Target, a bacterial PIN domain protein: MNKNKIEYLVETDILLDHLKNHSNSLSVLEKAMSSGICFTTVINSSELIYSVNSKNEKDILLSLLNALKVLGLHSRYSLYVDEYIGKVLSVRDAIICTVAKLNKLLILTDDTKKFENSGIKVLTSKDL

Starting binder, a nanobody: EVQLVESGGGLVQAGGSLRLSCVASGITPLSPAMAWYRQPPGNERDWVATILGKYTDYADSVKGRFTVSRDNAKNTLYLQMNSLEPEDTATYYCWDNSRKIWGQGTLVTVSS

The predicted pose of the binder on its target:
């Protein structure tokens, strides 16, 4: 009955780390996928797609997105972003916090300053 | 300078199998994000398969017939190709996404 796995909202920096990793050690994303369920959002996927420079990089990125659960943005999310005024620096980050809160996800990122005042639990590479 | 070297290509009859290998030069480990592509004669390079750690993904045309895998102890990427068809005739390339380098290619010819 208590088989709940950790559910991560994987931030863009963690996804980029995986795509750029050429070491023998497991990436942070690989560790997260082994210990729990990995989500990201259409914001994160859009940031990655917008930044690729070649077809083959896009092919790999699309494979990565297929390995994740990519969440859309519900039309109601804008009604909650004001909770994060003065707590995060951008509307983008407030939307990420909203997604994490309403879907009961932990944010996985090494950019902890972004979310330190958000009230959302943040895990880093050091936590995995 | 890191170079990728594919091997295992050759002539095979339709319905047959081949196993391709890709290694990095020296003792360099392969990146976790690797892919296989193929270039049929007179055509563009087409994506075949991706491996991302333990996750794999395939083009529709090869699903169920091809398997990408890696052996971390040998730093080798593999493509097992079963039930080969003449349409699989191509030069096969491995791609290391983090290093943004291609291998030199290995030719696979499938005869009827």
């Amino acid at each position: 009955m208590n088989k709940n796995k950790i559910e991560y909202l994987v931030e863009t920096d963690i996804l980029l780390d995986h795509l750029k990793n050429h070491s023998n050690s497991l990436s942070v994303l690989e560790k997260a996928m082994s210990s729990g369920i990995c989500f990201t959002t259409v914001i994160n996927s859009s940031e990655l797609i917008y930044s690729v420079n070649s077809k083959n990089e896009k092919d790999i990125l699309l494979s990565l997105l297929n390995a994740l659960k990519v969440l859309g943005l519900h039309s109601r999310y804008s009604l909650y972003v004001d909770e994060y005024i003065g707590k995060v620096l951008s509307v983008r980050d407030a939307i990420i916090c909203t997604v994490a809160k309403l879907n009961k996800l932990l944010i996985l990122t090494d950019d902890t300053k972004k979310f330190e005042n958000s009230g959302i639990k943040v895990l880093t590479s050091k936590d995995l | 300078e890191v170079q990728l070297v594919e091997s295992g290509g050759g002539l095979v009859q339709a319905g047959g199998s081949l196993r391709l290998s890709c290694v990095a030069s020296g003792i360099t480990p392969l990146s976790p994000a690797m892919a296989w592509y193929r270039q049929p004669p007179g055509n563009e390079r087409d994506w075949v398969a991706t491996i991302l750690g333990k996750y794999t993904d395939y083009a529709d045309s090869v699903k169920g017939r091809f398997t990408v895998s890696r052996d971390n102890a040998k730093n080798t990427l593999y493509l097992q190709m079963n039930s080969l068809e003449p349409e699989d005739t191509a030069t096969y390339y491995c791609w290391d996404n983090s290093r943004k380098i291609w291998g030199q290619g290995t030719l696979v010819t499938v005869s009827s």

The site spans a helical stretch and loop around target residues 17 to 30, and a helix from N56 to A67. Numbering runs sequentially along each chain, without an antibody scheme. All structures and binding effects here are computed, not measured. Each round changes the binder and is compared with the baseline, the leading design at that point.

Round 1. In CDR1, S31 rests against target H22. In CDR3, N97 hydrogen bonds to the backbone of target L19 and contacts I60. What do S31N and N97T do?

Result: The variant is predicted to bind much worse and is dropped. It has no reliable pose, so contacts cannot explain the loss or assign it to either change.

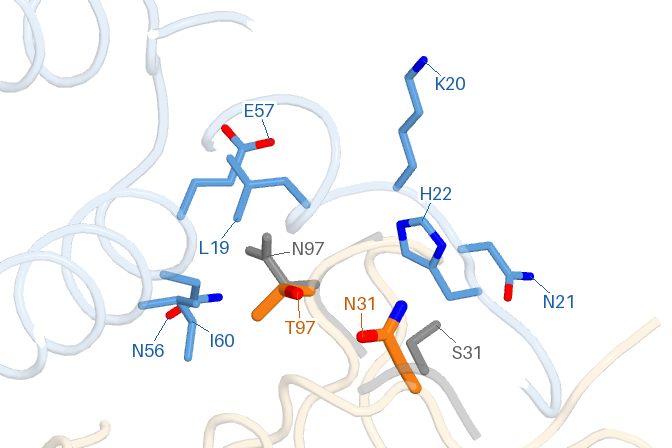
N97T and S31N near target L19, H22 and I60, with old side chains gray, new ones orange and target residues blue. Each close-up shows one of several predicted models, with close polar atoms joined by dashes; the text counts only contacts that most of the models share.

Round 2. N97 lies by target L19 and I60, while R99, also in CDR3, contacts target H22 and hydrogen bonds to its backbone. How do N97G and R99L fare?

Result: The pair is computed to be unfavorable, and the baseline stays. G97 only grazes L19, and L99 meets H22 without the hydrogen bond. Binder T50 also loses contact with target I60. Less polar anchoring and a poorly filled hydrophobic patch probably both contribute.

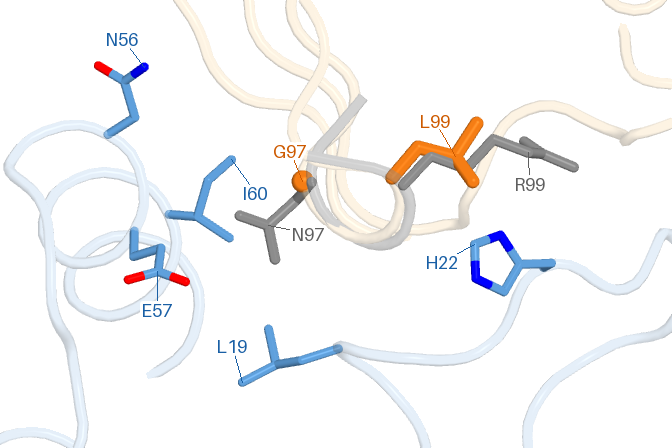
N97G and R99L near target L19, H22 and I60.

Round 3. P29 in CDR1 touches target N24. S98 in CDR3 lies against target K20 and hydrogen bonds to the N21 backbone. What follows from P29F and S98V?

Result: Binding is predicted to be far worse, with no dependable pose, and neither change is kept. Valine lacks serine's hydroxyl and may crowd this polar loop, though F29 could also be responsible.

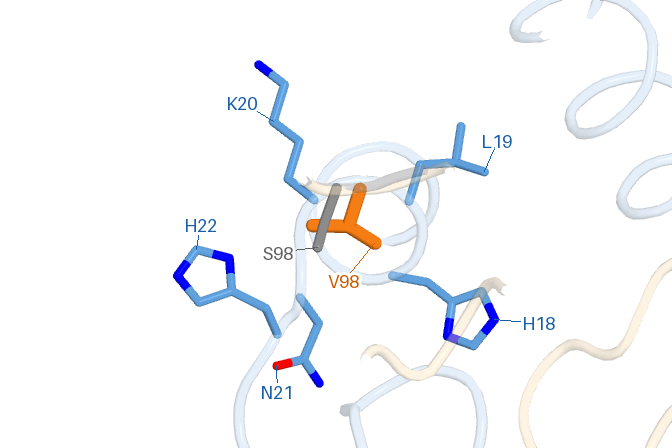
S98V overlaid on the baseline pose, near target K20, N21 and H22.

Round 4. L52 in CDR2 sits against target S63 and L64, and R99 bonds to the backbone of target H22. What about L52F with R99M?

Result: This combination is computed to be strongly unfavorable and is set aside. The binder's placement is uncertain. An aromatic ring may fit poorly where leucine meets the helix, and methionine cannot supply arginine's polar interactions.

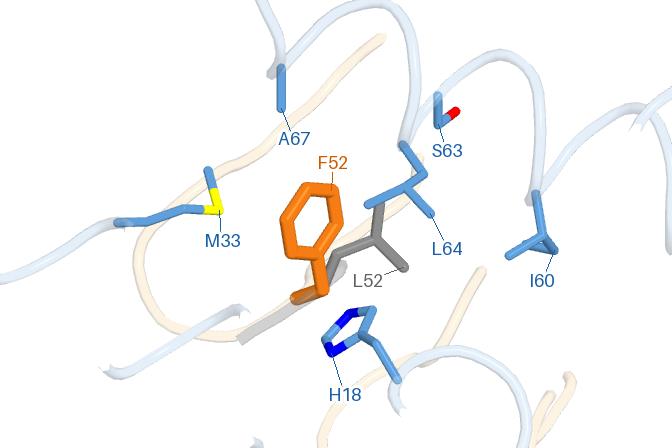
L52F near target H18, I60, S63 and L64.

Round 5. M34 in CDR1 just brushes target I60, and G53 in CDR2 is only loosely in touch with target H18 and E30. How does the binder respond to M34Q and G53P?

Result: It is predicted to bind much worse, without a settled pose, so the baseline stands. Such faint contacts explain little. Position 34 usually faces a nanobody's core, and proline restricts a backbone that glycine leaves free, so the binder's own shape may suffer.

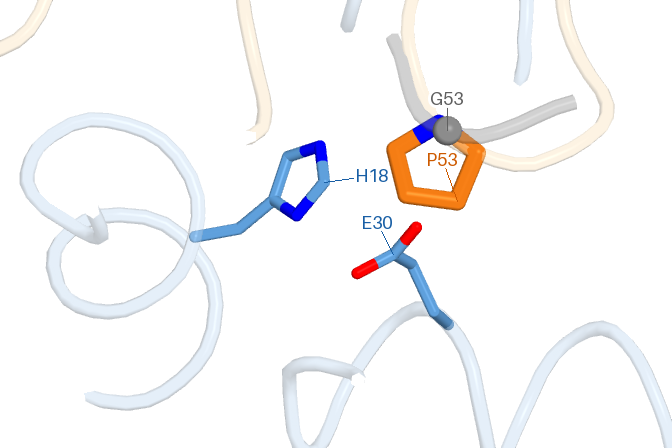
G53P overlaid on the baseline pose, near target H18 and E30.

Round 6. S31 contacts target H22, and W95 in CDR3 covers target N56 and I60. What comes of S31Q and W95I?

Result: The changes are computed to be highly unfavorable and are discarded. No trustworthy pose emerges. Isoleucine offers much less surface than tryptophan, which may matter over I60, but the longer side chain at 31 could contribute too.

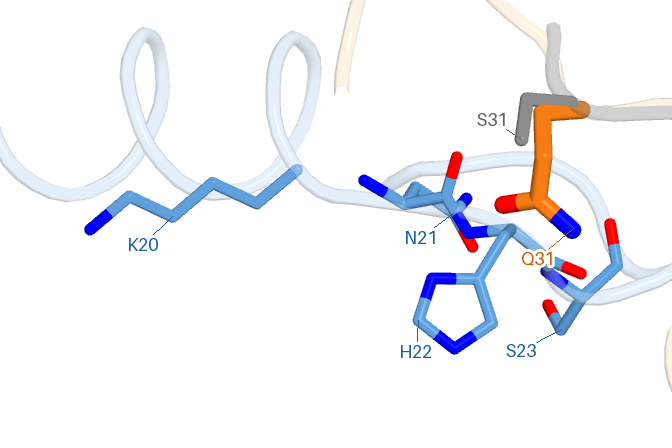
S31Q overlaid on the baseline pose, near target N21, H22 and S23.

Round 7. Y55 in CDR2 lies against target N66 and A67, and S98 meets target K20 and the N21 backbone. What is the effect of Y55M and S98G?

Result: The variant is predicted to bind better and becomes the baseline. M55 keeps A67 and trades N66 for target M33, while G98 only skims target L19 through H22. A flexible, nonpolar methionine plausibly suits the surface between M33 and A67, although the two changes are not tested separately.

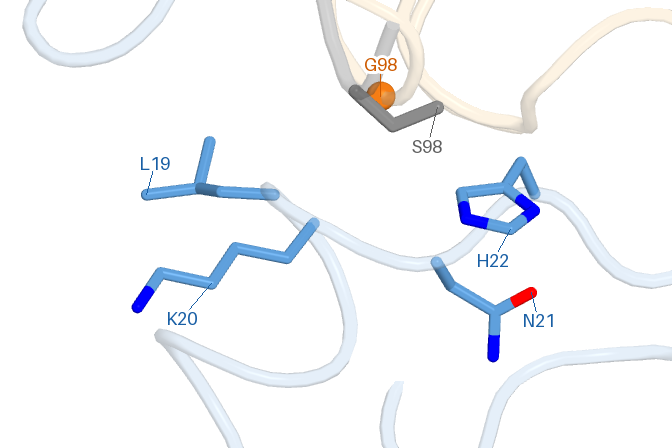
S98G near target L19, K20, N21 and H22.

Round 8. P29 touches target N24, and L52 rests on target S63 and L64. How do P29S and L52E turn out?

Result: Predicted binding is far worse, and both are dropped. The pose is unreliable, so any reason is tentative, but placing a charge against hydrophobic L64 is likely to be costly.

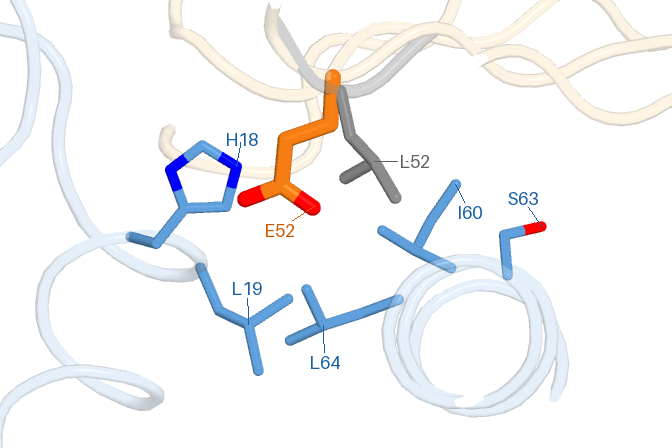
L52E overlaid on the baseline pose, near target H18, S63 and L64.

Round 9. The same two residues are in play, P29 by target N24 and L52 by target S63 and L64. What if they change through P29K and L52V?

Result: The variant is predicted to bind worse and is not kept. K29 reaches target S23 as well as N24. V52 touches target H18 but leaves S63 and L64, and binder M55 shifts from target M33 to S63. Valine may be too short to span the gap to the helix.

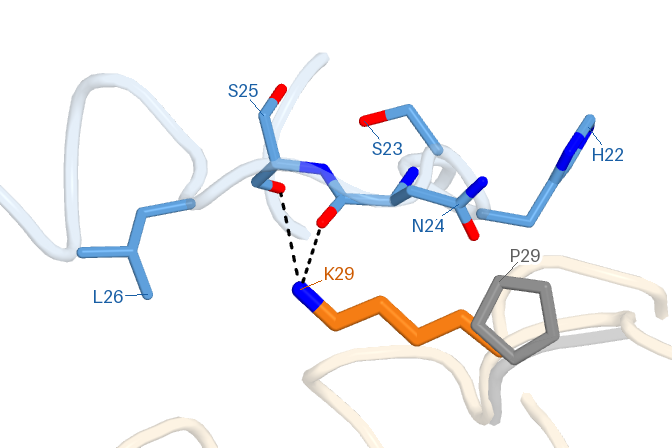
P29K near target H22, S23 and N24.

Round 10. T50 in CDR2 contacts target I60 and S63 and hydrogen bonds to the latter, while P29 borders target N24. What happens with P29K and T50L?

Result: This pair is computed to be very unfavorable, with no credible pose, and the baseline holds. The previous round shares P29K and loses less, which points toward T50L. Leucine is bulkier than threonine and has no hydroxyl to offer S63.

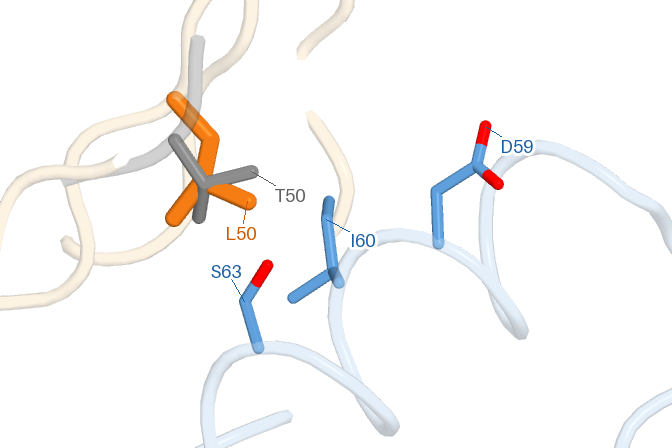
T50L near target D59, I60 and S63.

Round 11. N97 bonds to the backbone of target L19 and touches I60, and R99 bonds to the backbone of target H22. Where do N97F and R99G lead?

Result: The pair is computed to be favorable and joins the baseline. F97 nestles against target L19, E57 and I60, and binder A35 now meets I60. G99 has no lasting target contact, and binder S31 and P32 lose their hold on target N21. The ring probably buries enough hydrophobic surface to outweigh the lost hydrogen bonds, which the smaller threonine and glycine tried at 97 could not do. G99 may also help by loosening the loop.

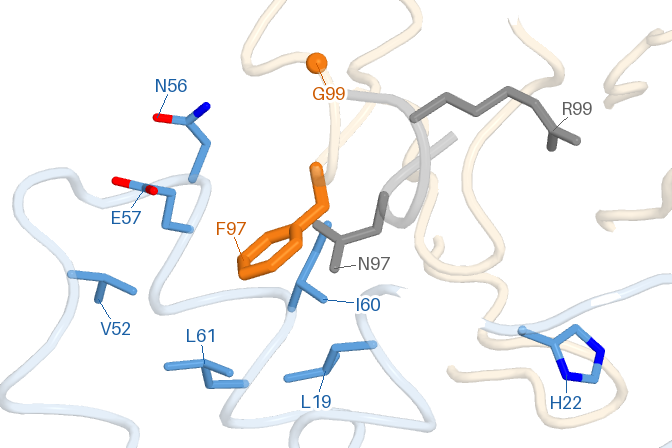
N97F and R99G near target L19, H22, E57 and I60.

Round 12. G53 sits lightly by target H18 and E30. D57, also in CDR2, contacts target S63 and hydrogen bonds to it. What do G53Q and D57Y bring?

Result: The design is predicted to bind far worse and is abandoned, its pose undetermined. Tyrosine may be too large to reproduce the bond to S63. As with proline earlier, replacing G53 may also strain the turn.

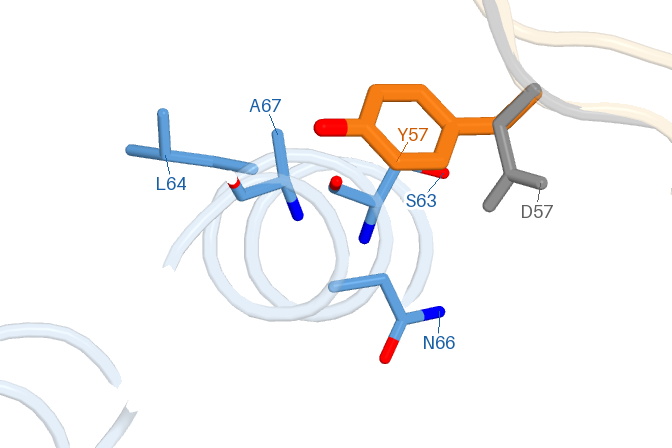
D57Y overlaid on the baseline pose, near target S63, N66 and A67.

Round 13. P32 in CDR1 now lies against target H18 and H22, and G98 makes no consistent target contact. How do P32R and G98S, a return to the original serine, compare?

Result: The variant is predicted to bind better, and both changes carry forward. R32 forms a salt bridge with target E30, hydrogen bonds to the D17 backbone and lies along H18 and S27. S98 hydrogen bonds to target H22 and the K20 backbone, and binder M55 gains target H18. Arginine's reach and charge appear to suit this acidic spot, though serine may share the credit.

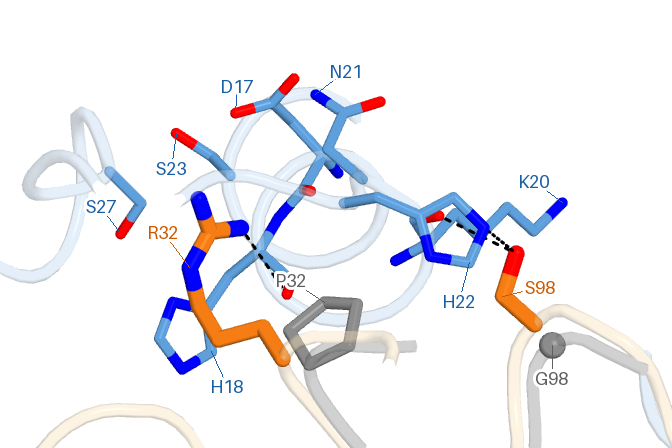
P32R and G98S near target D17, H18, K20, H22 and S27.

Round 14. L52 contacts target S63 and L64, and its backbone hydrogen bonds to target H18. W95 spreads over target N56, E57 and I60. What is the outcome of L52I and W95R?

Result: The changes are computed to be unfavorable and are left behind. I52 touches H18, I60 and L64 but loses S63 and the hydrogen bond, while R95 scarcely reaches N56. Binder M55 slides from target H18 and M33 to S63 and L64. Losing tryptophan's broad face is a likely cost, perhaps compounded by the CDR2 shift.

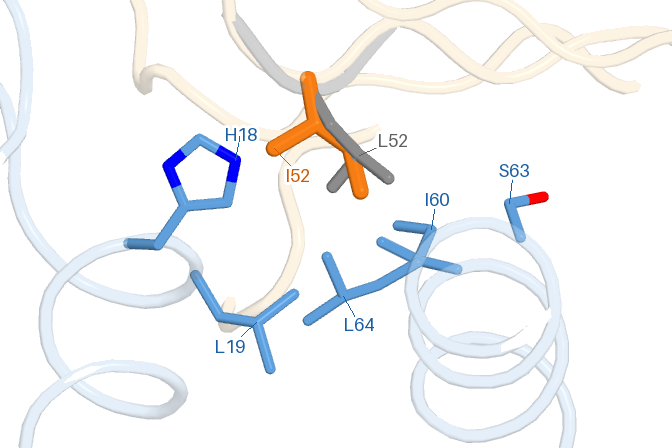
L52I near target H18, I60, S63 and L64.

Round 15. P29 now rests on target H22 and bonds to it through its backbone. K100 in CDR3 forms a salt bridge with target E57. What do P29H and K100N do?

Result: The design is predicted to bind about the same, so the baseline is retained. H29 contacts target S23 and hydrogen bonds to N24, while N100 gives up the salt bridge and only brushes target N56. Binder S31 gains a hydrogen bond to target H22, and T50 loses its bond to target S63. Gains and losses may cancel, or the salt bridge may contribute little.

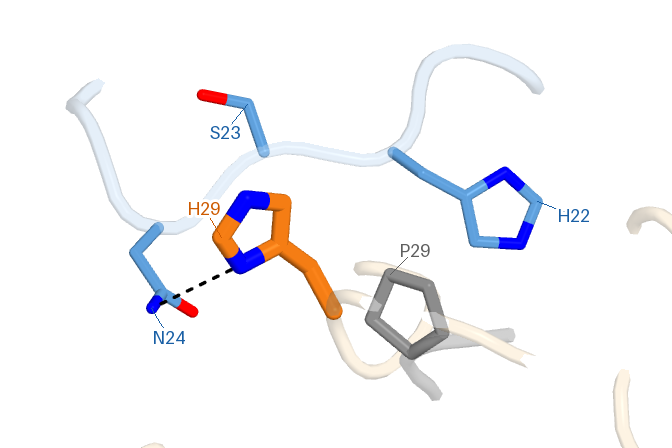
P29H near target H22, S23 and N24.

Round 16. A33 in CDR1 tucks against target L19 and I60, and K100 pairs with target E57. How do A33K and K100T fare?

Result: They are computed to be strongly unfavorable, yield no reliable pose and are not kept. Since K100 is replaced without a net cost in the previous round, A33K is the likelier cause: a long, charged side chain would crowd a hydrophobic spot.

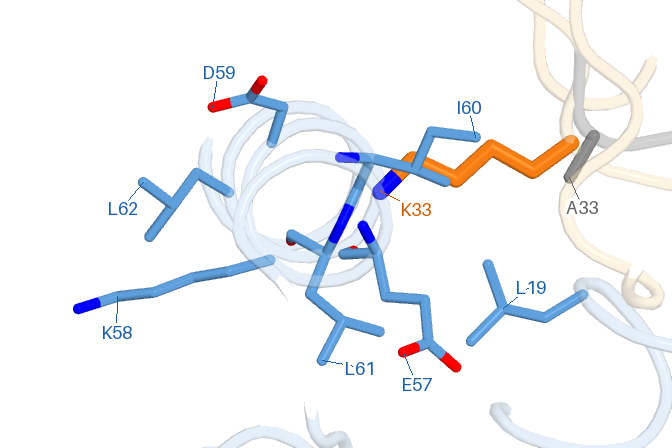
A33K overlaid on the baseline pose, near target L19, E57 and I60.

The best design overall comes from round 13 and differs from the start by P32R, Y55M, N97F and R99G. It is predicted to bind far better than the starting nanobody, with a confidently modelled interface.

Final sequence: EVQLVESGGGLVQAGGSLRLSCVASGITPLSRAMAWYRQPPGNERDWVATILGKMTDYADSVKGRFTVSRDNAKNTLYLQMNSLEPEDTATYYCWDFSGKIWGQGTLVTVSS

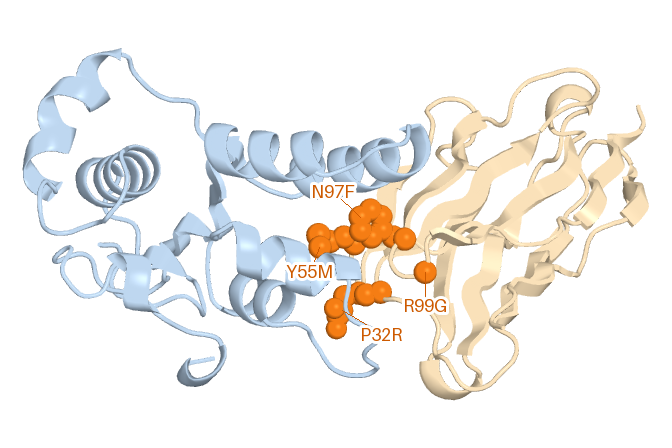
The final complex, with the target pale blue, the binder pale orange and side chains that differ from the start as orange spheres.

What does this target want from a binder? The predictions favor nonpolar cover over target L19 and I60, with aromatic rings at binder 95 and 97 and small alanines at 33 and 35. They favor leucine at 52 against target L64 and methionine at 55 toward target M33 and A67. Around these, they favor arginine at 32 for target E30 and compact hydrogen bonders at 50, 57 and 98 for target S63, K20 and H22. Framework Y37, W47 and W102 complete the modelled interface at target N56 and D59.

Binder 99 appears to need no side chain, and 29 and 100 allow some variation. The predictions argue against charge at 33, 52 or 95, extra bulk at 31, 50 or 57, and replacing G53 or M34. Because every round pairs its changes, each single-position preference remains an inference.